An arginine projects from a helix beside a patch of leucine, isoleucine and alanine, offering a binder a positive charge and a greasy surface side by side. This site belongs to our target, a carrier domain-containing protein from Actinomycetes.

Target sequence: MITVVSDEVVRTTTLDIIVDELELDIEPADVDVDADLIDVYGADSLGLIQVLARVNKQLSIRVPREQVVDLRTVTLLVQRIIEIRDGKGADQ

Starting nanobody: QVQLQESGGGLVQAGGSLRLSCAASGNVSSLDYMGWYRQAPGKEREFVAGIIGSSTNYADSVKGRFTISRDNAKNTVYLQMNSLKPEDTAVYYCAAFDFETDKDYWGQGTQVTVSS

All structures and binding effects here are computed rather than measured, so they may be mistaken. Numbering runs sequentially along each chain, not by an antibody scheme.

At the start, the arginine, target Arg65, forms a salt bridge with binder Asp32 in CDR1, the first binding loop. The binder's Phe97 and Phe99 in CDR3 cover the patch of target Leu46, Ile49 and Ala53. Each variant makes substitutions in the baseline, the best binder so far.

## Variant 1

What does F97L+D104S do in CDR3?

Result: Predicted affinity decreases sharply. Binder Phe97 lies against target Leu46, Ile49, Gln50 and Ala53, while binder Asp104 only grazes Gln50. The variant has no reliable placement, and losing the ring's broad contact is the likelier cause.

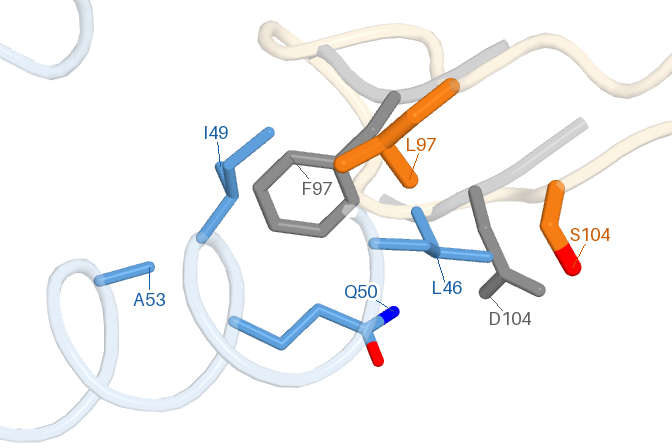
F97L+D104S near target Leu46, Ile49, Gln50 and Ala53, with old side chains gray, new ones orange and target residues blue. Dashes in these pictures mark polar contacts in a single prediction; the discussion ignores those that don't recur across predictions.

## Variant 2

What happens when D32S+D102Y removes two negative charges?

Result: The pair is predicted to be strongly deleterious. The binder's aspartates form salt bridges with target Arg65 and Lys57, respectively. Neutral replacements cannot, which may explain why no convincing complex emerges.

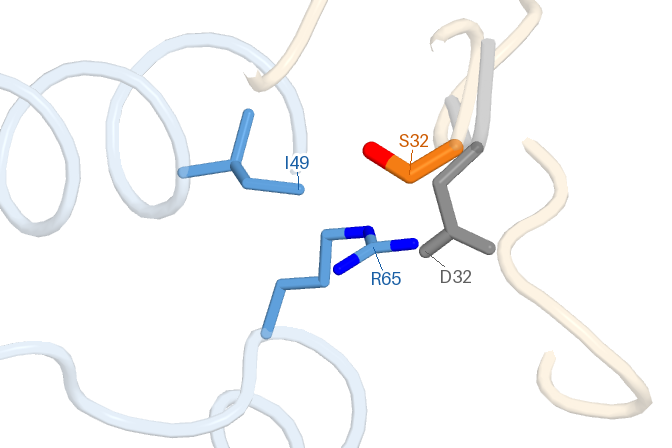
D32S beside target Ile49 and Arg65.

## Variant 3

How does CDR1 respond to D32N+Y33L?

Result: The variant underperforms badly in silico. Asparagine lacks the charge that pairs with target Arg65, and leucine lacks the ring that rests on target Ser45 and Leu46. Either loss could account for the uncertain docking.

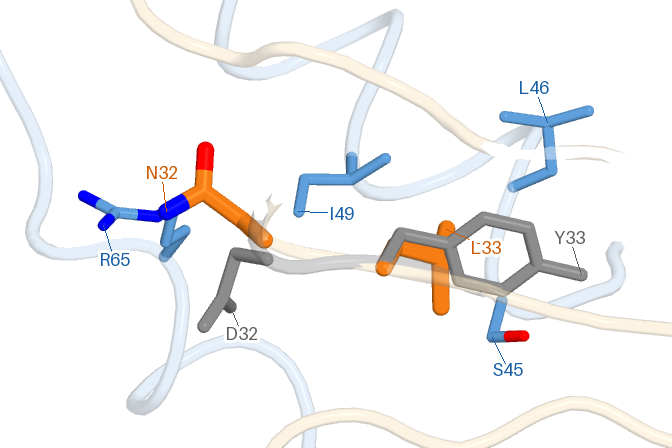
D32N+Y33L with target Ser45, Leu46, Ile49 and Arg65.

## Variant 4

What about adding aromatic bulk with I52Y+T101W?

Result: There is a large decrease in predicted affinity. Binder Ile52 in CDR2 meets target Glu66, whereas binder Thr101 in CDR3 has no steady partner. Crowding is possible, but without a dependable pose the cause stays open.

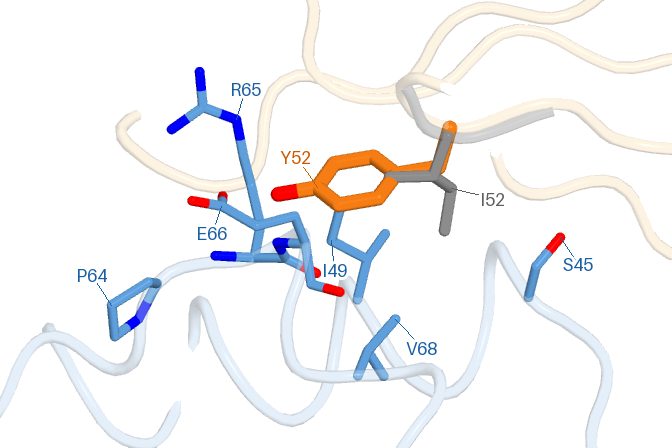
I52Y among target Ile49, Arg65, Glu66 and Val68.

## Variant 5

Where does exchanging two rings through Y33V+F99D lead?

Result: It is predicted to be highly deleterious. Binder Phe99 normally touches target Ile49, Leu52, Ala53, Arg62 and Arg65. Aspartate probably suits the nonpolar part of that surface poorly, and valine shortens binder position 33. No clear binding mode remains.

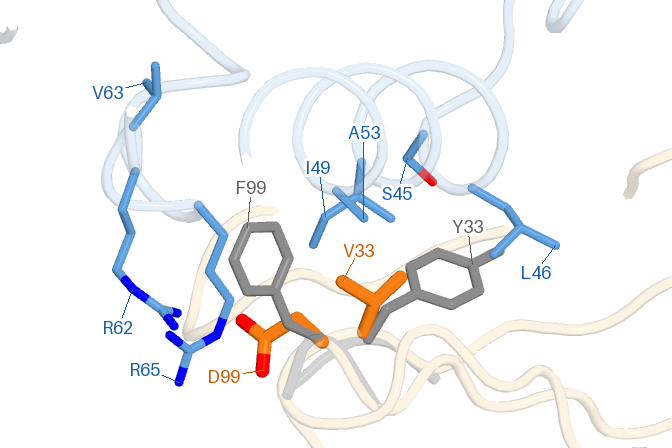
Y33V+F99D with target Ser45, Leu46, Ile49, Ala53, Arg62 and Arg65.

## Variant 6

What does Y33H do alone?

Result: Predicted affinity decreases steeply. Histidine is smaller and more polar than tyrosine, so it may cover target Ser45 and Leu46 less well. The nanobody can no longer be placed with confidence.

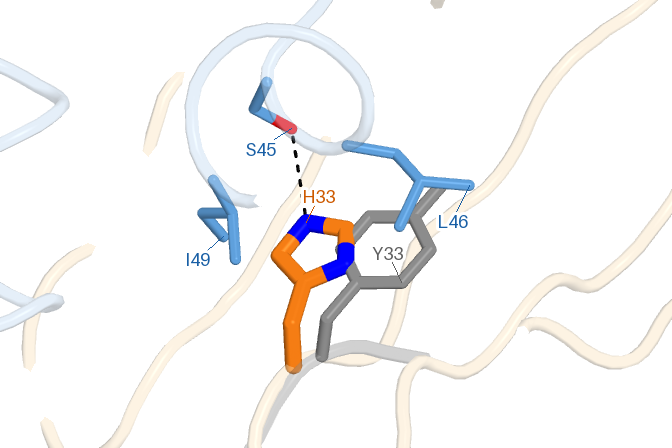
Y33H beside target Ser45, Leu46 and Ile49.

## Variant 7

What does Y33W do alone?

Result: Predicted affinity increases, and this becomes the baseline. Binder Trp33 keeps the contacts with target Ser45 and Leu46, adds a hydrogen bond to Ser45 and reaches target Ile49. A broad ring bearing a hydrogen-bond donor seems well suited to this border between polar and greasy surface.

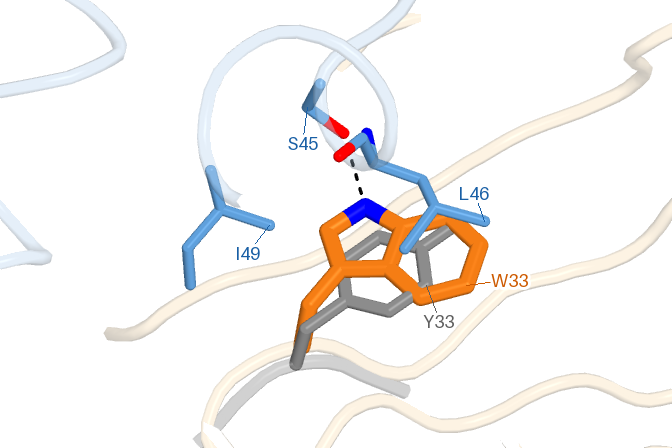
Y33W beside target Ser45, Leu46 and Ile49.

## Variant 8

How does F97T fare in CDR3?

Result: It greatly underperforms the baseline in silico. Short, polar threonine probably cannot span target Leu46, Ile49, Gln50 and Ala53 as phenylalanine does, and the model finds no trustworthy arrangement.

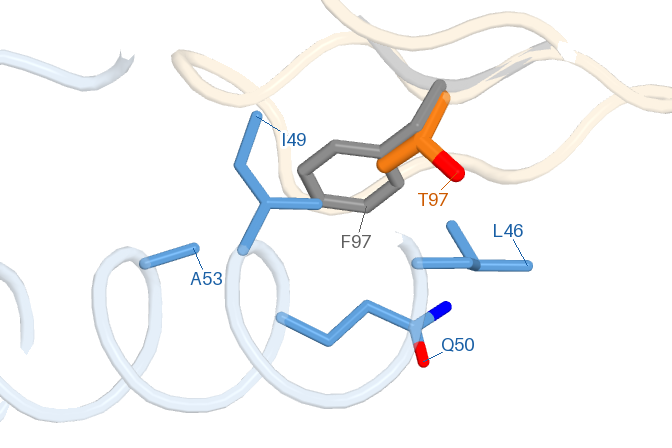
F97T facing target Leu46, Ile49, Gln50 and Ala53.

## Variant 9

What follows from D32P+N57H?

Result: The combination is predicted to be very deleterious. Proline removes the charge facing target Arg65 and constrains CDR1, while binder Asn57 in CDR2 has only a faint contact with target Ser45 to lose. Proline is the stronger suspect, though the variant's pose is unresolved.

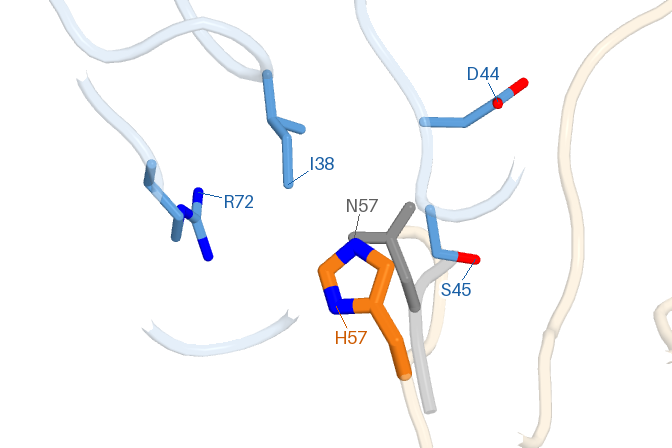
N57H near target Ile38, Asp44, Ser45 and Arg72.

## Variant 10

What if W33Y+S55G restores tyrosine and trims CDR2?

Result: Predicted affinity decreases greatly. The binder gives up the tryptophan bonded to target Ser45 and the serine resting on target Val69, and its placement becomes doubtful. Since the starting design docks with Tyr33, glycine probably contributes, perhaps by loosening the loop.

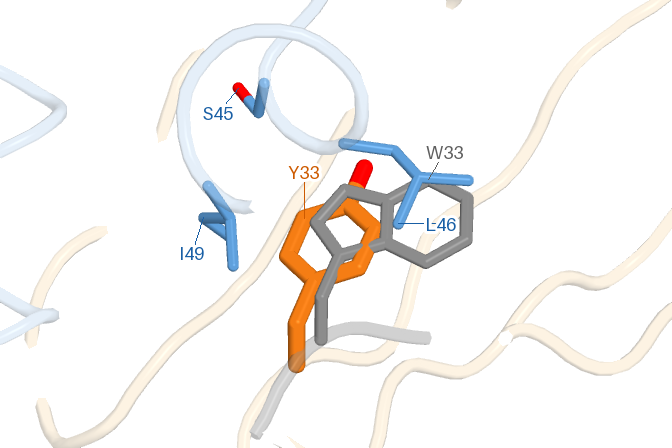
W33Y beside target Ser45, Leu46 and Ile49.

## Variant 11

How do two tyrosines, D32Y+D102Y, compare with two aspartates?

Result: They underperform by a wide margin in silico. Binder Asp102 only brushes target Ala53 in this baseline, so losing the salt bridge from binder Asp32 to target Arg65 more readily explains the lack of a credible complex.

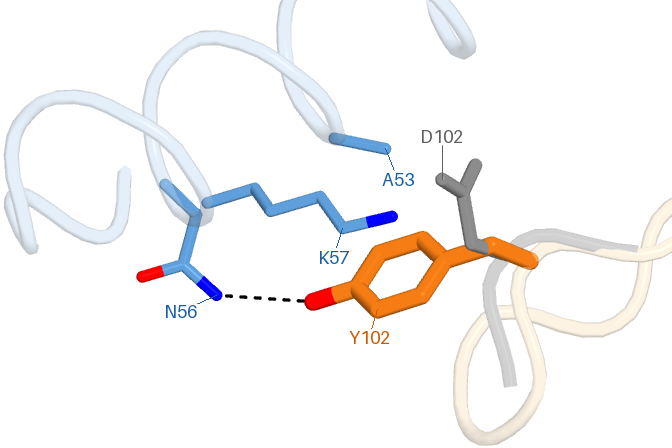
D102Y near target Ala53, Asn56 and Lys57.

## Variant 12

What does F99Y+D104V do to CDR3?

Result: The pair is predicted to be beneficial and is carried forward. Binder position 104 trades a glancing contact with target Gln50 for nonpolar packing against target Leu46. Binder Tyr99 keeps only target Arg65 from phenylalanine's broad footprint.

Elsewhere, binder Ser55 gains a hydrogen bond to the target Glu66 backbone and binder Asp102 bridges to target Lys57, while binder Glu100 loses its bridge to target Arg62. The gains apparently outweigh the losses, but neither substitution can be credited alone.

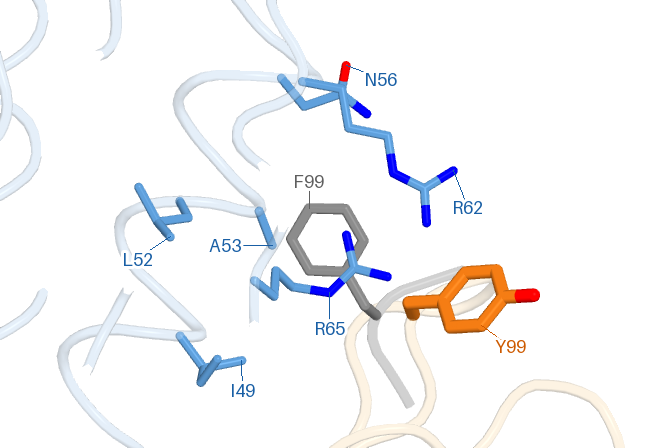
F99Y with target Ile49, Leu52, Ala53, Asn56, Arg62 and Arg65.

## Variant 13

What comes of D32E+W33R in CDR1?

Result: Predicted affinity decreases drastically. Glutamate keeps the charge for target Arg65 but changes its reach, and arginine puts a charge where tryptophan covers target Leu46 and Ile49. Either might leave the binder without a settled pose.

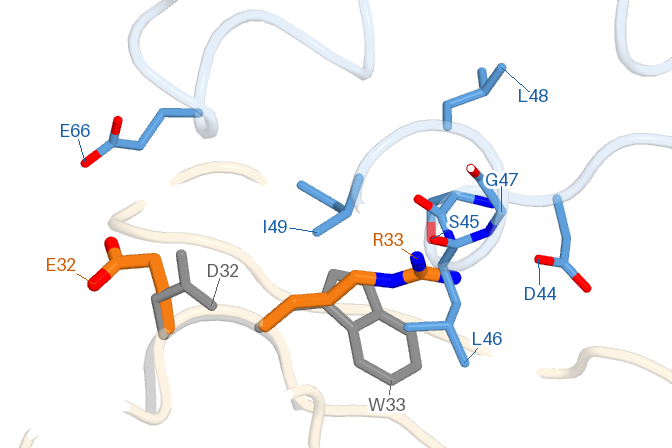
D32E+W33R near target Asp44, Ser45, Leu46, Ile49 and Glu66.

## Variant 14

How does G53R+V104A compare?

Result: It underperforms in silico. Binder Arg53 in CDR2 turns a marginal contact with target Glu66 into a salt bridge, and binder Ala104 still meets target Leu46. However, binder Tyr37 loses its contact with Leu46, and binder Ser55 its hydrogen bond to Glu66. A new salt bridge may not repay disturbances around it.

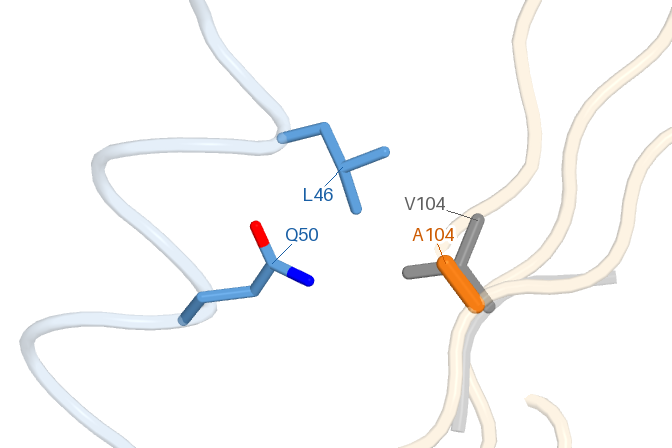
V104A beside target Leu46 and Gln50.

## Variant 15

What happens with the more polar pair I52E+F97T?

Result: It is predicted to be severely deleterious. Binder Ile52 lies against target Arg65 and Glu66, where glutamate would meet both attraction and repulsion. With no reliable pose, and F97T costly alone in variant 8, glutamate's share is unknown.

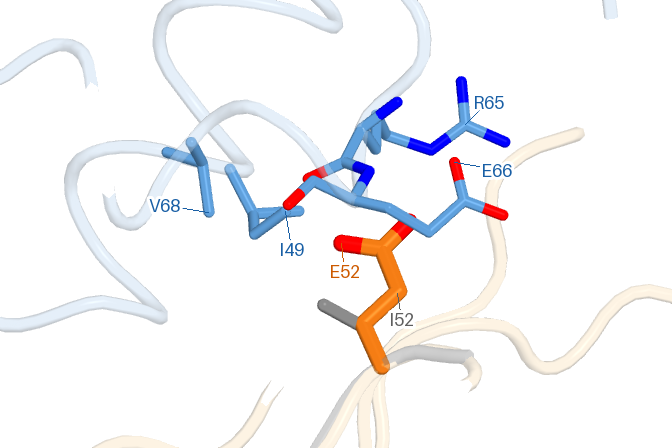
I52E among target Ile49, Arg65, Glu66 and Val68.

## Variant 16

Which way does S55D+Y99A move the prediction?

Result: Predicted affinity decreases. Binder Asp55 only skims target Glu66 and Val69, without serine's hydrogen bond, and binder Ala99 hardly reaches target Arg65. Both loops seem to lose some grip.

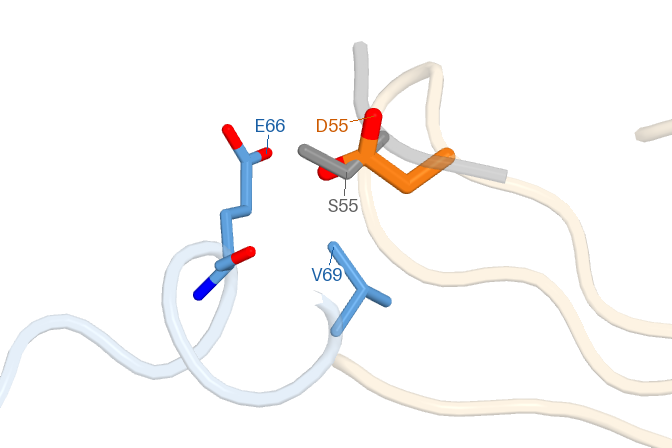
S55D beside target Glu66 and Val69.

## Variant 17

What should we expect from D32N+S55A?

Result: The variant underperforms heavily in silico. Binder Asn32 loses the salt bridge and most contact with target Arg65. Binder Ala55 still touches target Val69 but has no hydroxyl for the target Glu66 backbone. Similar shape apparently cannot replace these polar interactions.

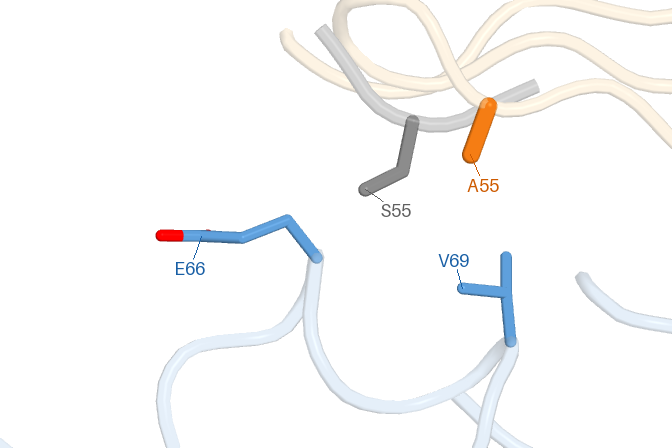
S55A beside target Glu66 and Val69.

## Variant 18

What does N57F+F97M bring?

Result: It outperforms the baseline in silico and replaces it. Binder Phe57 exchanges asparagine's hydrogen bond to target Ser45 for packing against target Ser45, Val68 and Val69. Binder Met97 retains target Leu46, Ile49 and Gln50 and trades Ala53 for Arg65. Its long, flexible chain may reach where branched leucine and threonine cannot.

Binder Ile52 also gains target Ile49, and binder Asp102 bridges to target Arg65. The two substitutions' contributions cannot be separated.

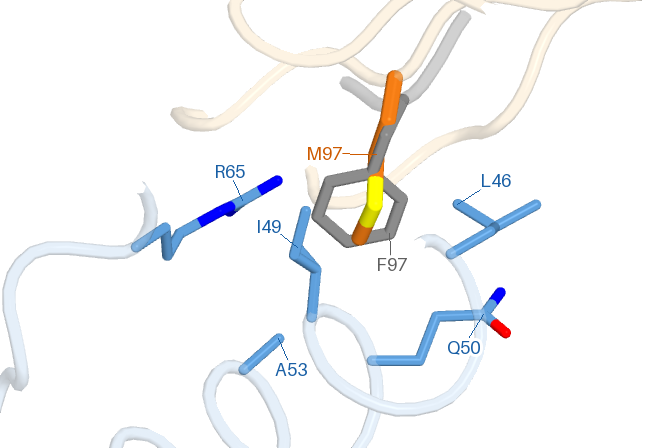
F97M with target Leu46, Ile49, Gln50, Ala53 and Arg65.

## Variant 19

How does G50S+Y99F play out?

Result: The pair is predicted to be deleterious. Both binder positions gain contact: Ser50 in CDR2 hydrogen-bonds to target Ser45, while Phe99 meets target Ile49, Arg65 and Glu66 and makes a backbone hydrogen bond with target Arg62. Yet binder Asp32 loses its bridge to Arg65, and binder Ile52 leaves Ile49 and Arg65, which plausibly costs more.

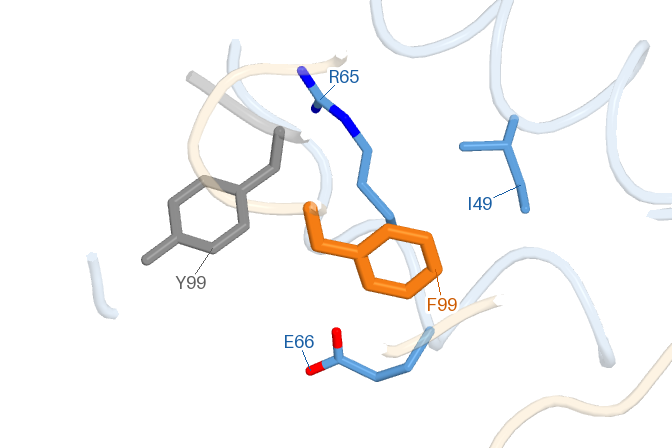
Y99F near target Ile49, Arg65 and Glu66.

## What the target wants

The best design is variant 18, carrying Y33W+N57F+F97M+F99Y+D104V. It far outperforms the start in silico, with a moderately confident predicted interface.

Final sequence: QVQLQESGGGLVQAGGSLRLSCAASGNVSSLDWMGWYRQAPGKEREFVAGIIGSSTFYADSVKGRFTISRDNAKNTVYLQMNSLKPEDTAVYYCAAMDYETDKVYWGQGTQVTVSS

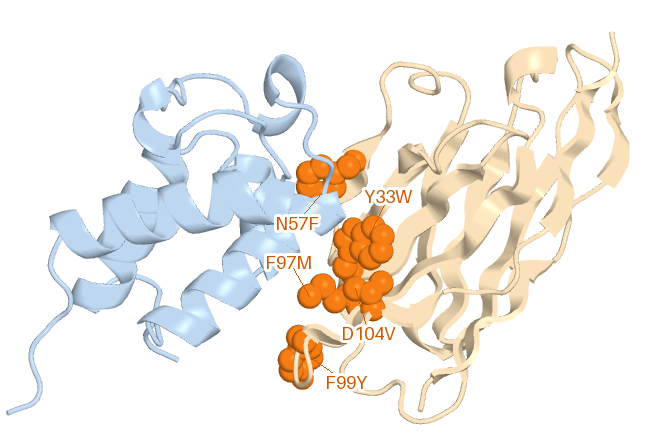
The final complex, with the target pale blue, the binder pale orange and side chains that differ from the start as orange spheres.

The predictions favor nonpolar cover over target Leu46 and Ile49. The clearest preference is tryptophan at binder position 33, which also hydrogen-bonds to target Ser45. Around it, they favor methionine or phenylalanine at binder position 97 and, on evidence from paired substitutions, valine at 104, tyrosine at 99 and phenylalanine at 57, the last facing target Val68 and Val69.

At the polar rim, they favor keeping binder Asp32 opposite target Arg65, supported by binder Asp102. Every variant replacing Asp32 has much lower predicted affinity, though none changes it alone. The favored binder also keeps Ile52 and the small, hydroxyl-bearing Ser55 near target Glu66 and Val69, while its untested framework residues Tyr37 and Phe47 meet target Asp44.

The predictions disfavor smaller or charged side chains at binder position 33, a short polar one at 97, and new contacts gained at the expense of established ones.